# Side-chain swaps in a minibinder against SecB

The target is SecB, a protein-export chaperone from Pseudomonadota. All structures and binding effects here are computed; none are measured.

Target sequence: MADQDQNQANQNNNQEPSFGLQRTYIKDVSLEMPNAPQIFLEQEGPTVEVSINVGGQRLAETIFESTVTATVTTRVEDKVLYLIEATQAGIFEAANIPAEQLDPLLGIVCPTMLYPYLRANVADLINRTSLPPLHLTEVNFQNLYEQRLQQLAEQQGQPARQDSGIVLPPGVTRQ

Starting design: QLVEIPPEEFSEGGEEQILAIMMRRLKRKAKAAGIPMTDEQIEAAARLQRARNKGNRRYYRIVQ

Predicted complex (target, then binder):
Amino acid sequence: MADQDQNQANQNNNQEPSFGLQRTYIKDVSLEMPNAPQIFLEQEGPTVEVSINVGGQRLAETIFESTVTATVTTRVEDKVLYLIEATQAGIFEAANIPAEQLDPLLGIVCPTMLYPYLRANVADLINRTSLPPLHLTEVNFQNLYEQRLQQLAEQQGQPARQDSGIVLPPGVTRQ
Amino acid sequence: QLVEIPPEEFSEGGEEQILAIMMRRLKRKAKAAGIPMTDEQIEAAARLQRARNKGNRRYYRIVQ
Repeated sequence: MADQDQNQANQNNNQEPSFGLQRTYIKDVSLEMPNAPQIFLEQEGPTVEVSINVGGQRLAETIFESTVTATVTTRVEDKVLYLIEATQAGIFEAANIPAEQLDPLLGIVCPTMLYPYLRANVADLINRTSLPPLHLTEVNFQNLYEQRLQQLAEQQGQPARQDSGIVLPPGVTRQ
Repeated sequence: QLVEIPPEEFSEGGEEQILAIMMRRLKRKAKAAGIPMTDEQIEAAARLQRARNKGNRRYYRIVQ
């Protein structure tokens, strides 16, 4: 399948595949403690709800933004202790990569590279609550990617929304 | 440390408050971006995000 004609069709003398993270940044972050200060008087142990979502968009022929968003809701006795939402983004260059390899590169590798940064940023936010430190667990982005492919196959034709930072990121970029 | 628990053991209180927070955040972001959204559109978007998060959710207890 590695087609010489694909390299020939580019006719730009750029034959070697390349892939790399060019920059990473916090795209969006929030921390809310809506029941402070009274919530600090509660003595029951907290429970934590964590949700991880992957997104992305193409910015140019070989330039992509990938995002990973963590939503962390911690509760004590059915009341919100804190609600955290944080999005880590990265700008990636991916050139001369066959289409069948590009999708998993963007859907698995990019979020895997971003996640340690997101984990650190979420831990820092939790530190700002004066509560004990907490670290998110690891995530299997291959499993998340496969779940997304299955969901897309079941939902065929669902329209994609533009990622403007206001509308919820699409759950899946090009697969 | 986080110890994962089954969803059946997780308390779901505070959902109205969570939704309100999400709606407030969306409203501020829409205004900052100059994107007109009605209150109904804000609520619909927040509920959709909450539903999407539920599909990817994992639950934990903190163990000291």

The 64-residue binder pairs its second strand with the target strand carrying V48 and V50, while binder L2, Y60 and I62 cover nearby nonpolar surface. Its first helix sets I18 and I21 against target V80 and L83, respectively, and points basic side chains at target D28, E32 and E85. Its second helix meets target S51 and N53.

Each round starts from the best design so far, the parent sequence.

## Round 1

The swaps are G to R at position 55 and N to Y at position 56, both in the second helix. G55 has no lasting contact, and N56 hydrogen-bonds to target N53.

The variant behaves as an improved binder in the prediction and becomes the parent sequence. Y56 lies against target I52, V139 and L144 and makes a backbone hydrogen bond with I52. R55 finds no steady partner but may support the helix better than glycine. Either swap could be responsible.

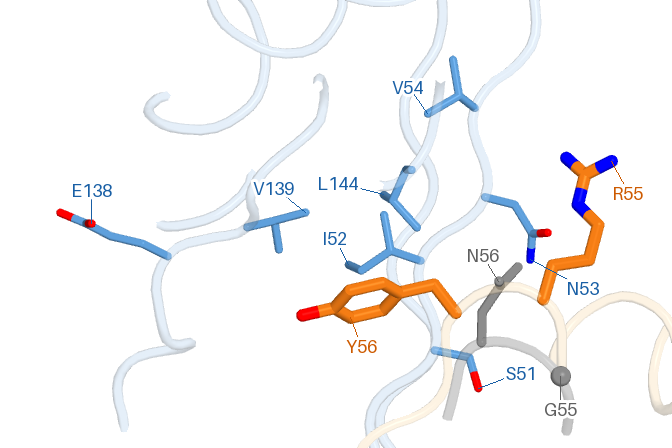
G to R at position 55 and N to Y at position 56 near target I52, V139 and L144, with old side chains gray, new ones orange and target residues blue. Throughout, dashed lines are the polar contacts of just the one model drawn; only those that persist from model to model count as bonds in the text.

## Round 2

The swap is L to A at position 48, where the second helix grazes target V167.

When it enters the parent sequence, predicted binding holds steady, and the swap is not kept. Alanine loses the contact, which apparently contributes little.

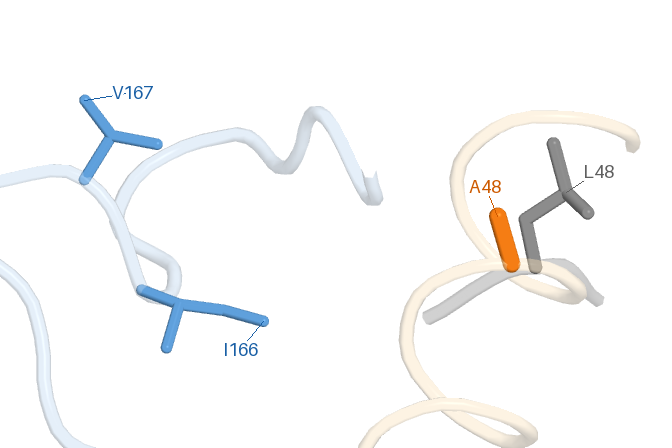
L to A at position 48, near target I166 and V167.

## Round 3

The swaps are F to Y at position 10, G to Y at position 13 and R to M at position 24. Loop residue F10 touches target T47, E49 and R75, and the G13 backbone bonds to that same arginine. In the first helix, R24 forms a salt bridge with target E32.

The binder's modelled hold is weaker, so the parent sequence stands. Y10 adds hydrogen bonds to target E49 and R75, Y13 touches target D78, and M24 rests on target E32. Losing the salt bridge may be costly, as may the loss of binder G14's backbone bond to target D78.

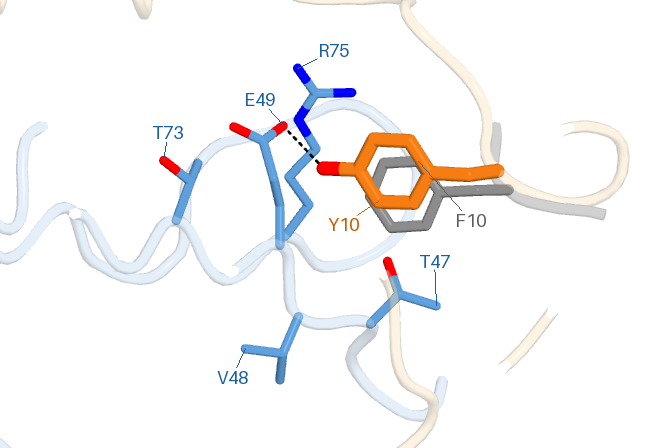
F to Y at position 10, near target T47, E49 and R75.

## Round 4

The swaps are I to R at position 21, R to N at position 57 and Y to I at position 59. I21 sits against target E32, P34 and L83. Loop residue R57 pairs with target E49 and bonds to target S51, while strand residue Y59 also touches E49.

The computed interaction is preserved, and the parent sequence stays. The pose shifts: R21 hydrogen-bonds to target S30 and the L83 backbone, and N57 and I59 remain on target E49. New polar contacts may offset lost packing by binder L2 and I18.

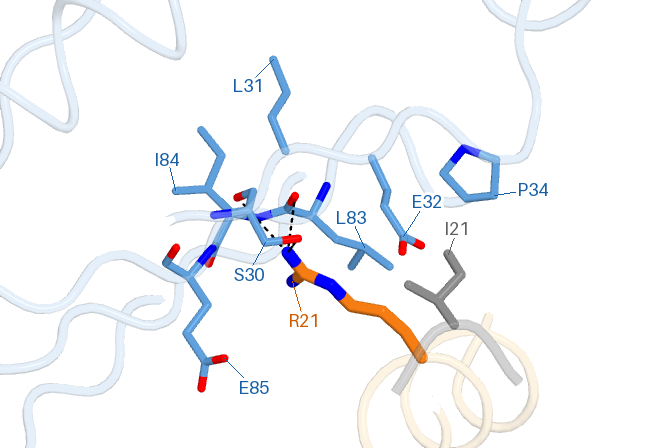
I to R at position 21, near target S30, E32 and L83.

## Round 5

Consider R to Y at position 57 and R to M at position 58. R57 engages target E49 and S51, and R58 pairs its backbone with target V50.

Together they hurt predicted binding and are dropped. M58 keeps the strand pairing, while Y57 replaces the salt bridge to target E49 with a hydrogen bond. Binder Y56 also loses its backbone bond to target I52. Position 57 seems the likelier cause.

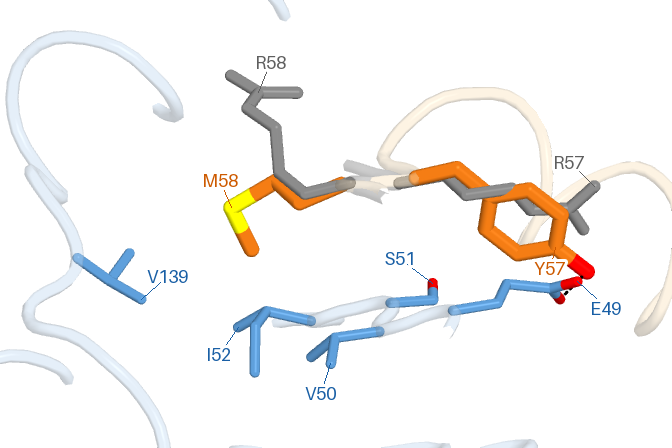
R to Y at position 57 and R to M at position 58, near target E49, V50 and S51.

## Round 6

The swaps are L to F at position 2, R to Q at position 25 and N to M at position 53. L2, in the first strand, touches target V48, L134 and T137. R25 bridges to target D28 and E85 from the first helix, and binder N53 bonds to target S51 and N53 from the second.

The variant is predicted to be a compromised binder and is set aside. In a shifted pose, F2 leaves target V48, Q25 bonds to target S30 and E32, and M53 touches target S51 and T71 without hydrogen bonds. Any of these changes could contribute.

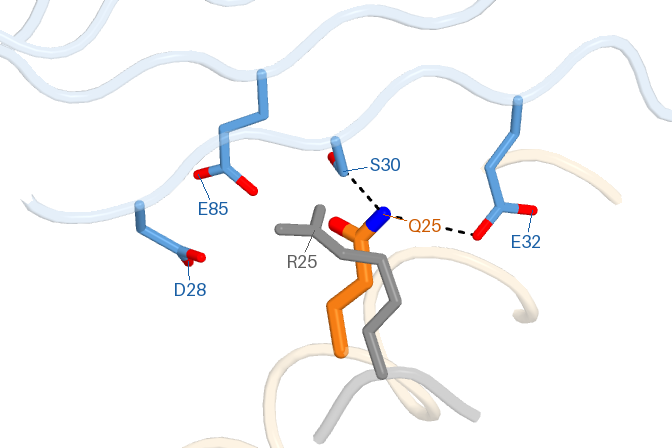
R to Q at position 25, near target D28, S30, E32 and E85.

## Round 7

The swaps are I to F at position 18, I to N at position 21 and N to L at position 53. I18 contacts target T73 and V80, I21 contacts target E32, P34 and L83, and binder N53 bonds to target S51 and N53.

With these in the parent sequence, predicted binding declines sharply, and none is kept. The binder cannot be placed reliably, so contacts offer no explanation. Disturbing both helices' contact faces at once may be too much.

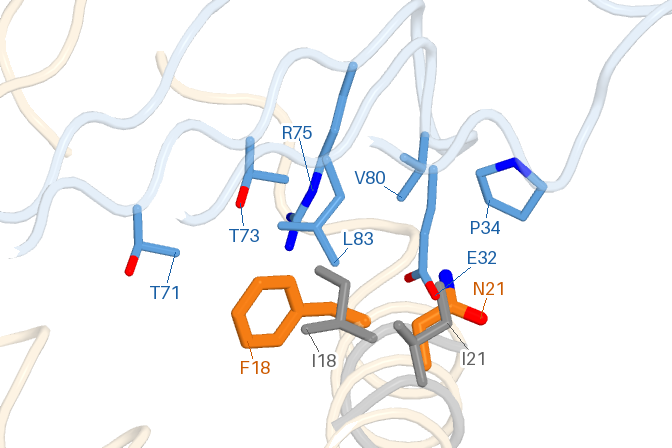
I to F at position 18 and I to N at position 21, near target P34, T73, V80 and L83.

## Round 8

The swap is R to Y at position 57, this time alone. R57 forms a salt bridge with target E49 and a hydrogen bond with target S51.

The binder's expected hold is weaker, and the parent sequence remains. Y57 only leans on target S51, suggesting that a bulky neutral ring suits this spot beside an acid poorly. This swap could account for the decline in round 5.

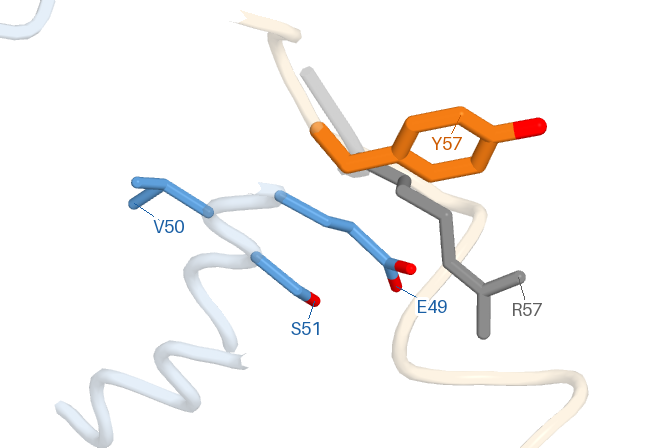
R to Y at position 57, near target E49, V50 and S51.

## Round 9

The swap is R to A at position 61, a second-strand residue that brushes target P46 and T47.

The modelled interaction is preserved, and the swap is not carried forward. A61 still skims target P46, so the long charged side chain appears dispensable.

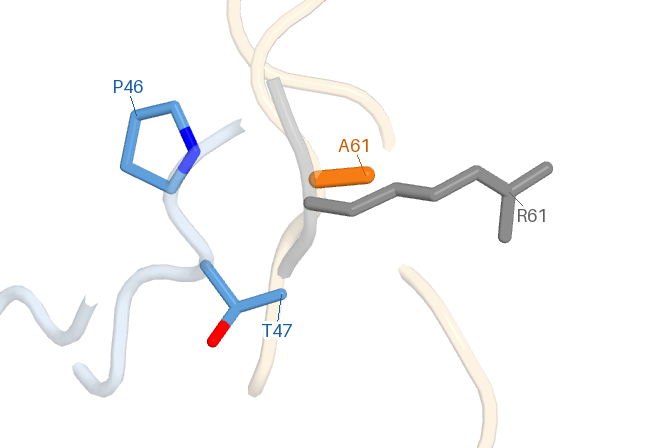
R to A at position 61, near target P46 and T47.

## Round 10

Consider Y to N at position 56, which restores the starting residue. Y56 lies against target I52, V139 and L144.

The swap helps predicted binding and joins the parent sequence. N56 makes only glancing contact with target V50, Q147 and Q151, so the contacts do not explain the gain. The design now differs from the start only by R55, which isolates that swap as favorable.

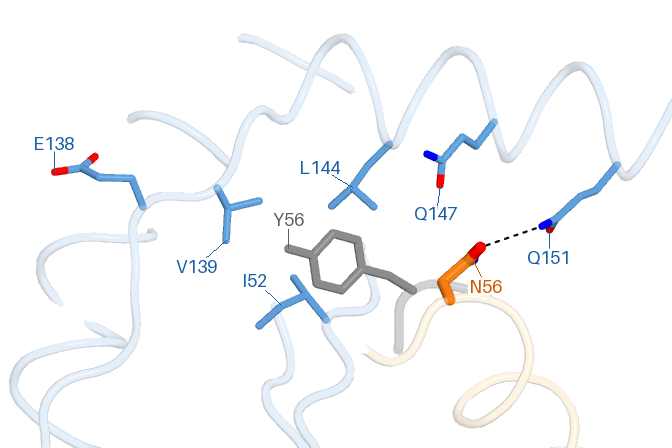
Y to N at position 56, near target I52, V139, L144, Q147 and Q151.

## Round 11

The swap is R to V at position 58, whose backbone pairs with target V50.

The variant is computed to be equivalent to the parent sequence, which stays. V58 keeps the pairing, as methionine does in round 5, consistent with a contact that needs no particular side chain.

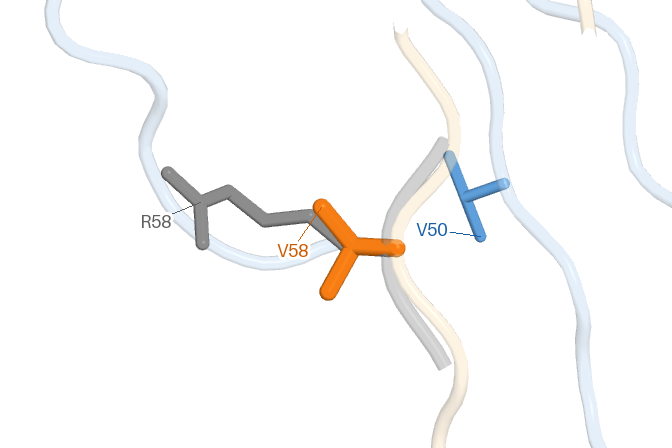
R to V at position 58, near target V50.

## Round 12

The swaps are R to M at position 25, R to A at position 57 and I to V at position 62. R25 bridges to target D28 and E85, and R57 bridges to target E49 but lies near the positive target R75. Strand residue I62 touches target P46, V48 and L134.

The predicted interaction is strengthened, and all three enter the parent sequence. M25 rests on target S30 and E85, while binder R28 takes up target D28. A57 touches target E49 without the charge repulsion, and V62 gains a backbone bond to target P46. Less repulsion and longer strand pairing may both help, but no swap is isolated.

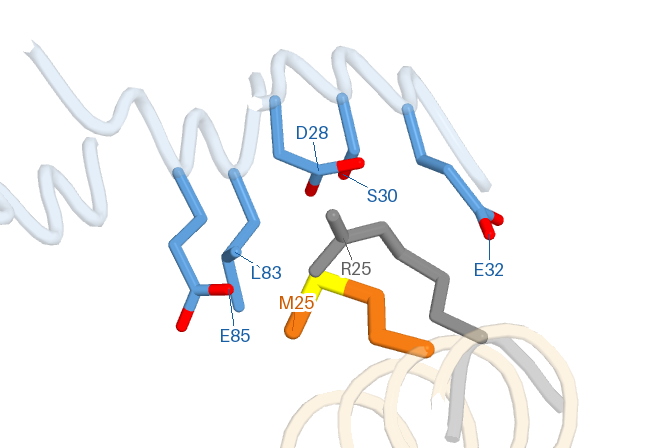
R to M at position 25, near target D28, S30 and E85.

## Round 13

The swap is M to H at position 25, where methionine rests on target S30 and E85.

With histidine introduced, computed binding holds steady, and the parent sequence keeps methionine. H25 hydrogen-bonds to target E32, perhaps an even trade for the lost packing.

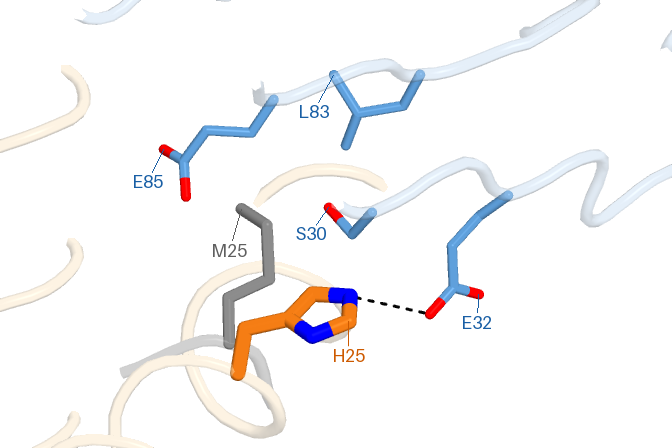
M to H at position 25, near target S30, E32 and E85.

## Round 14

The swaps are R to M at position 52, Y to F at position 60 and R to K at position 61. Helix residue R52 bonds to target N53 near the like-charged target R148. Y60 covers target V48, V50 and T137 and hydrogen-bonds to the threonine, while R61 grazes target P46.

The binder's predicted hold is unchanged, and none is kept. M52 loses steady contact and K61 stays peripheral. F60 retains the backbone bond to target V48 and packing on V50 and T137, suggesting that the hydroxyl is optional.

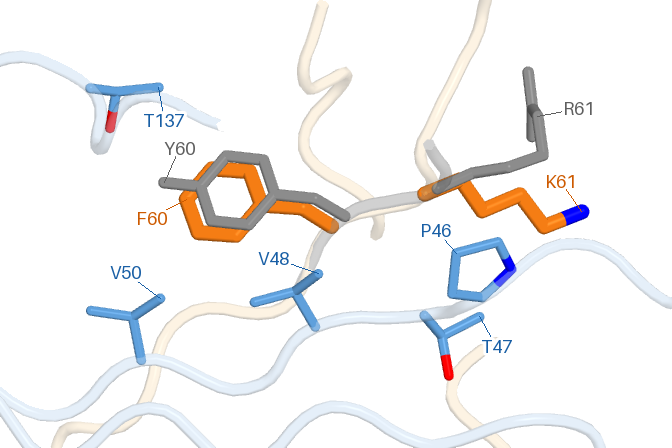
Y to F at position 60 and R to K at position 61, near target P46, V48, V50 and T137.

## Round 15

The swaps are L to H at position 48 and A to H at position 57. L48 brushes target P169, and A57 touches target E49.

The pair hurts modelled binding and is dropped. H48 lies along target V167, L168 and P169, while H57 bonds to target E49 and touches S51. These added contacts do not explain the decline, though round 8 also suggests that rings fit position 57 poorly.

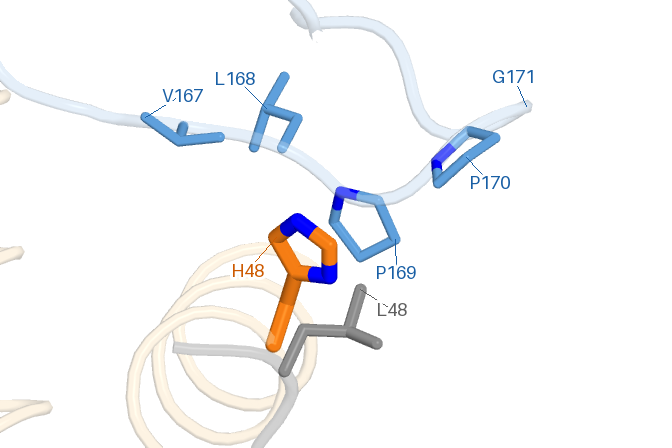
L to H at position 48, near target V167, L168 and P169.

## Round 16

The swaps are A to G at position 20, L to A at position 48 and R to A at position 55, all in helices. A20 has no steady partner, L48 skims target P169, and R55 skims target Q151.

The variant is predicted to match the parent sequence, which stays. None of the new residues holds a contact. The earlier gain at position 55 may therefore come from replacing glycine more than from adding charge.

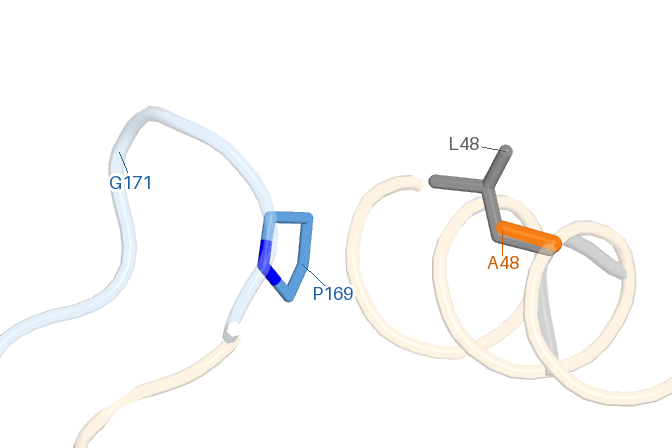
L to A at position 48, near target P169 and G171.

## The best design

Final sequence: QLVEIPPEEFSEGGEEQILAIMMRMLKRKAKAAGIPMTDEQIEAAARLQRARNKRNARYYRVVQ

The round 12 design ranks best and is predicted to bind far better than the start. It carries G to R at position 55, R to M at position 25, R to A at position 57 and I to V at position 62.

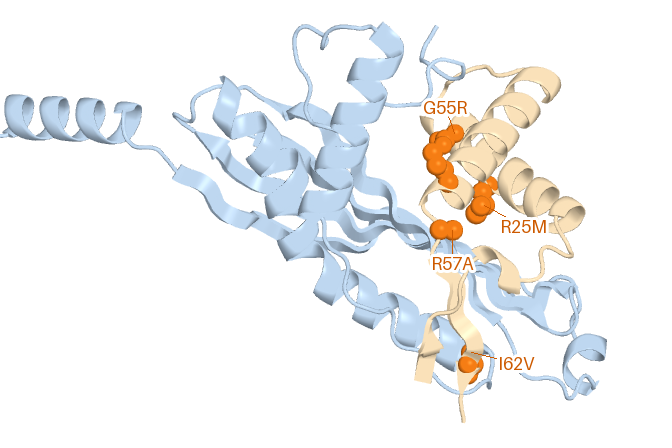
The final complex, with the target pale blue, the binder pale orange and side chains that differ from the start as orange spheres.

## What SecB wants from a binder

The predictions favor a strand whose backbone at binder positions 58, 60 and 62 pairs with target V50, V48 and P46. An aromatic ring at 60 and aliphatic residues at 2 and 62 cover the adjoining nonpolar surface, while the side chains at 58 and 61 can vary.

In the binder's first helix, the favored design packs I18 and I21 around target L83 and meets the target's acids with R24, R28 and K29. Binder position 25 accepts methionine or histidine. In and just after the second helix, the predictions favor a helix-forming residue at 55, asparagine over tyrosine at 56 and, less certainly, alanine at 57.

They argue against rings at binder position 57. Combined swaps also suggest caution about adding bulk to the binder loop around G13, disturbing I18 and I21 together, or making binder N53 nonpolar.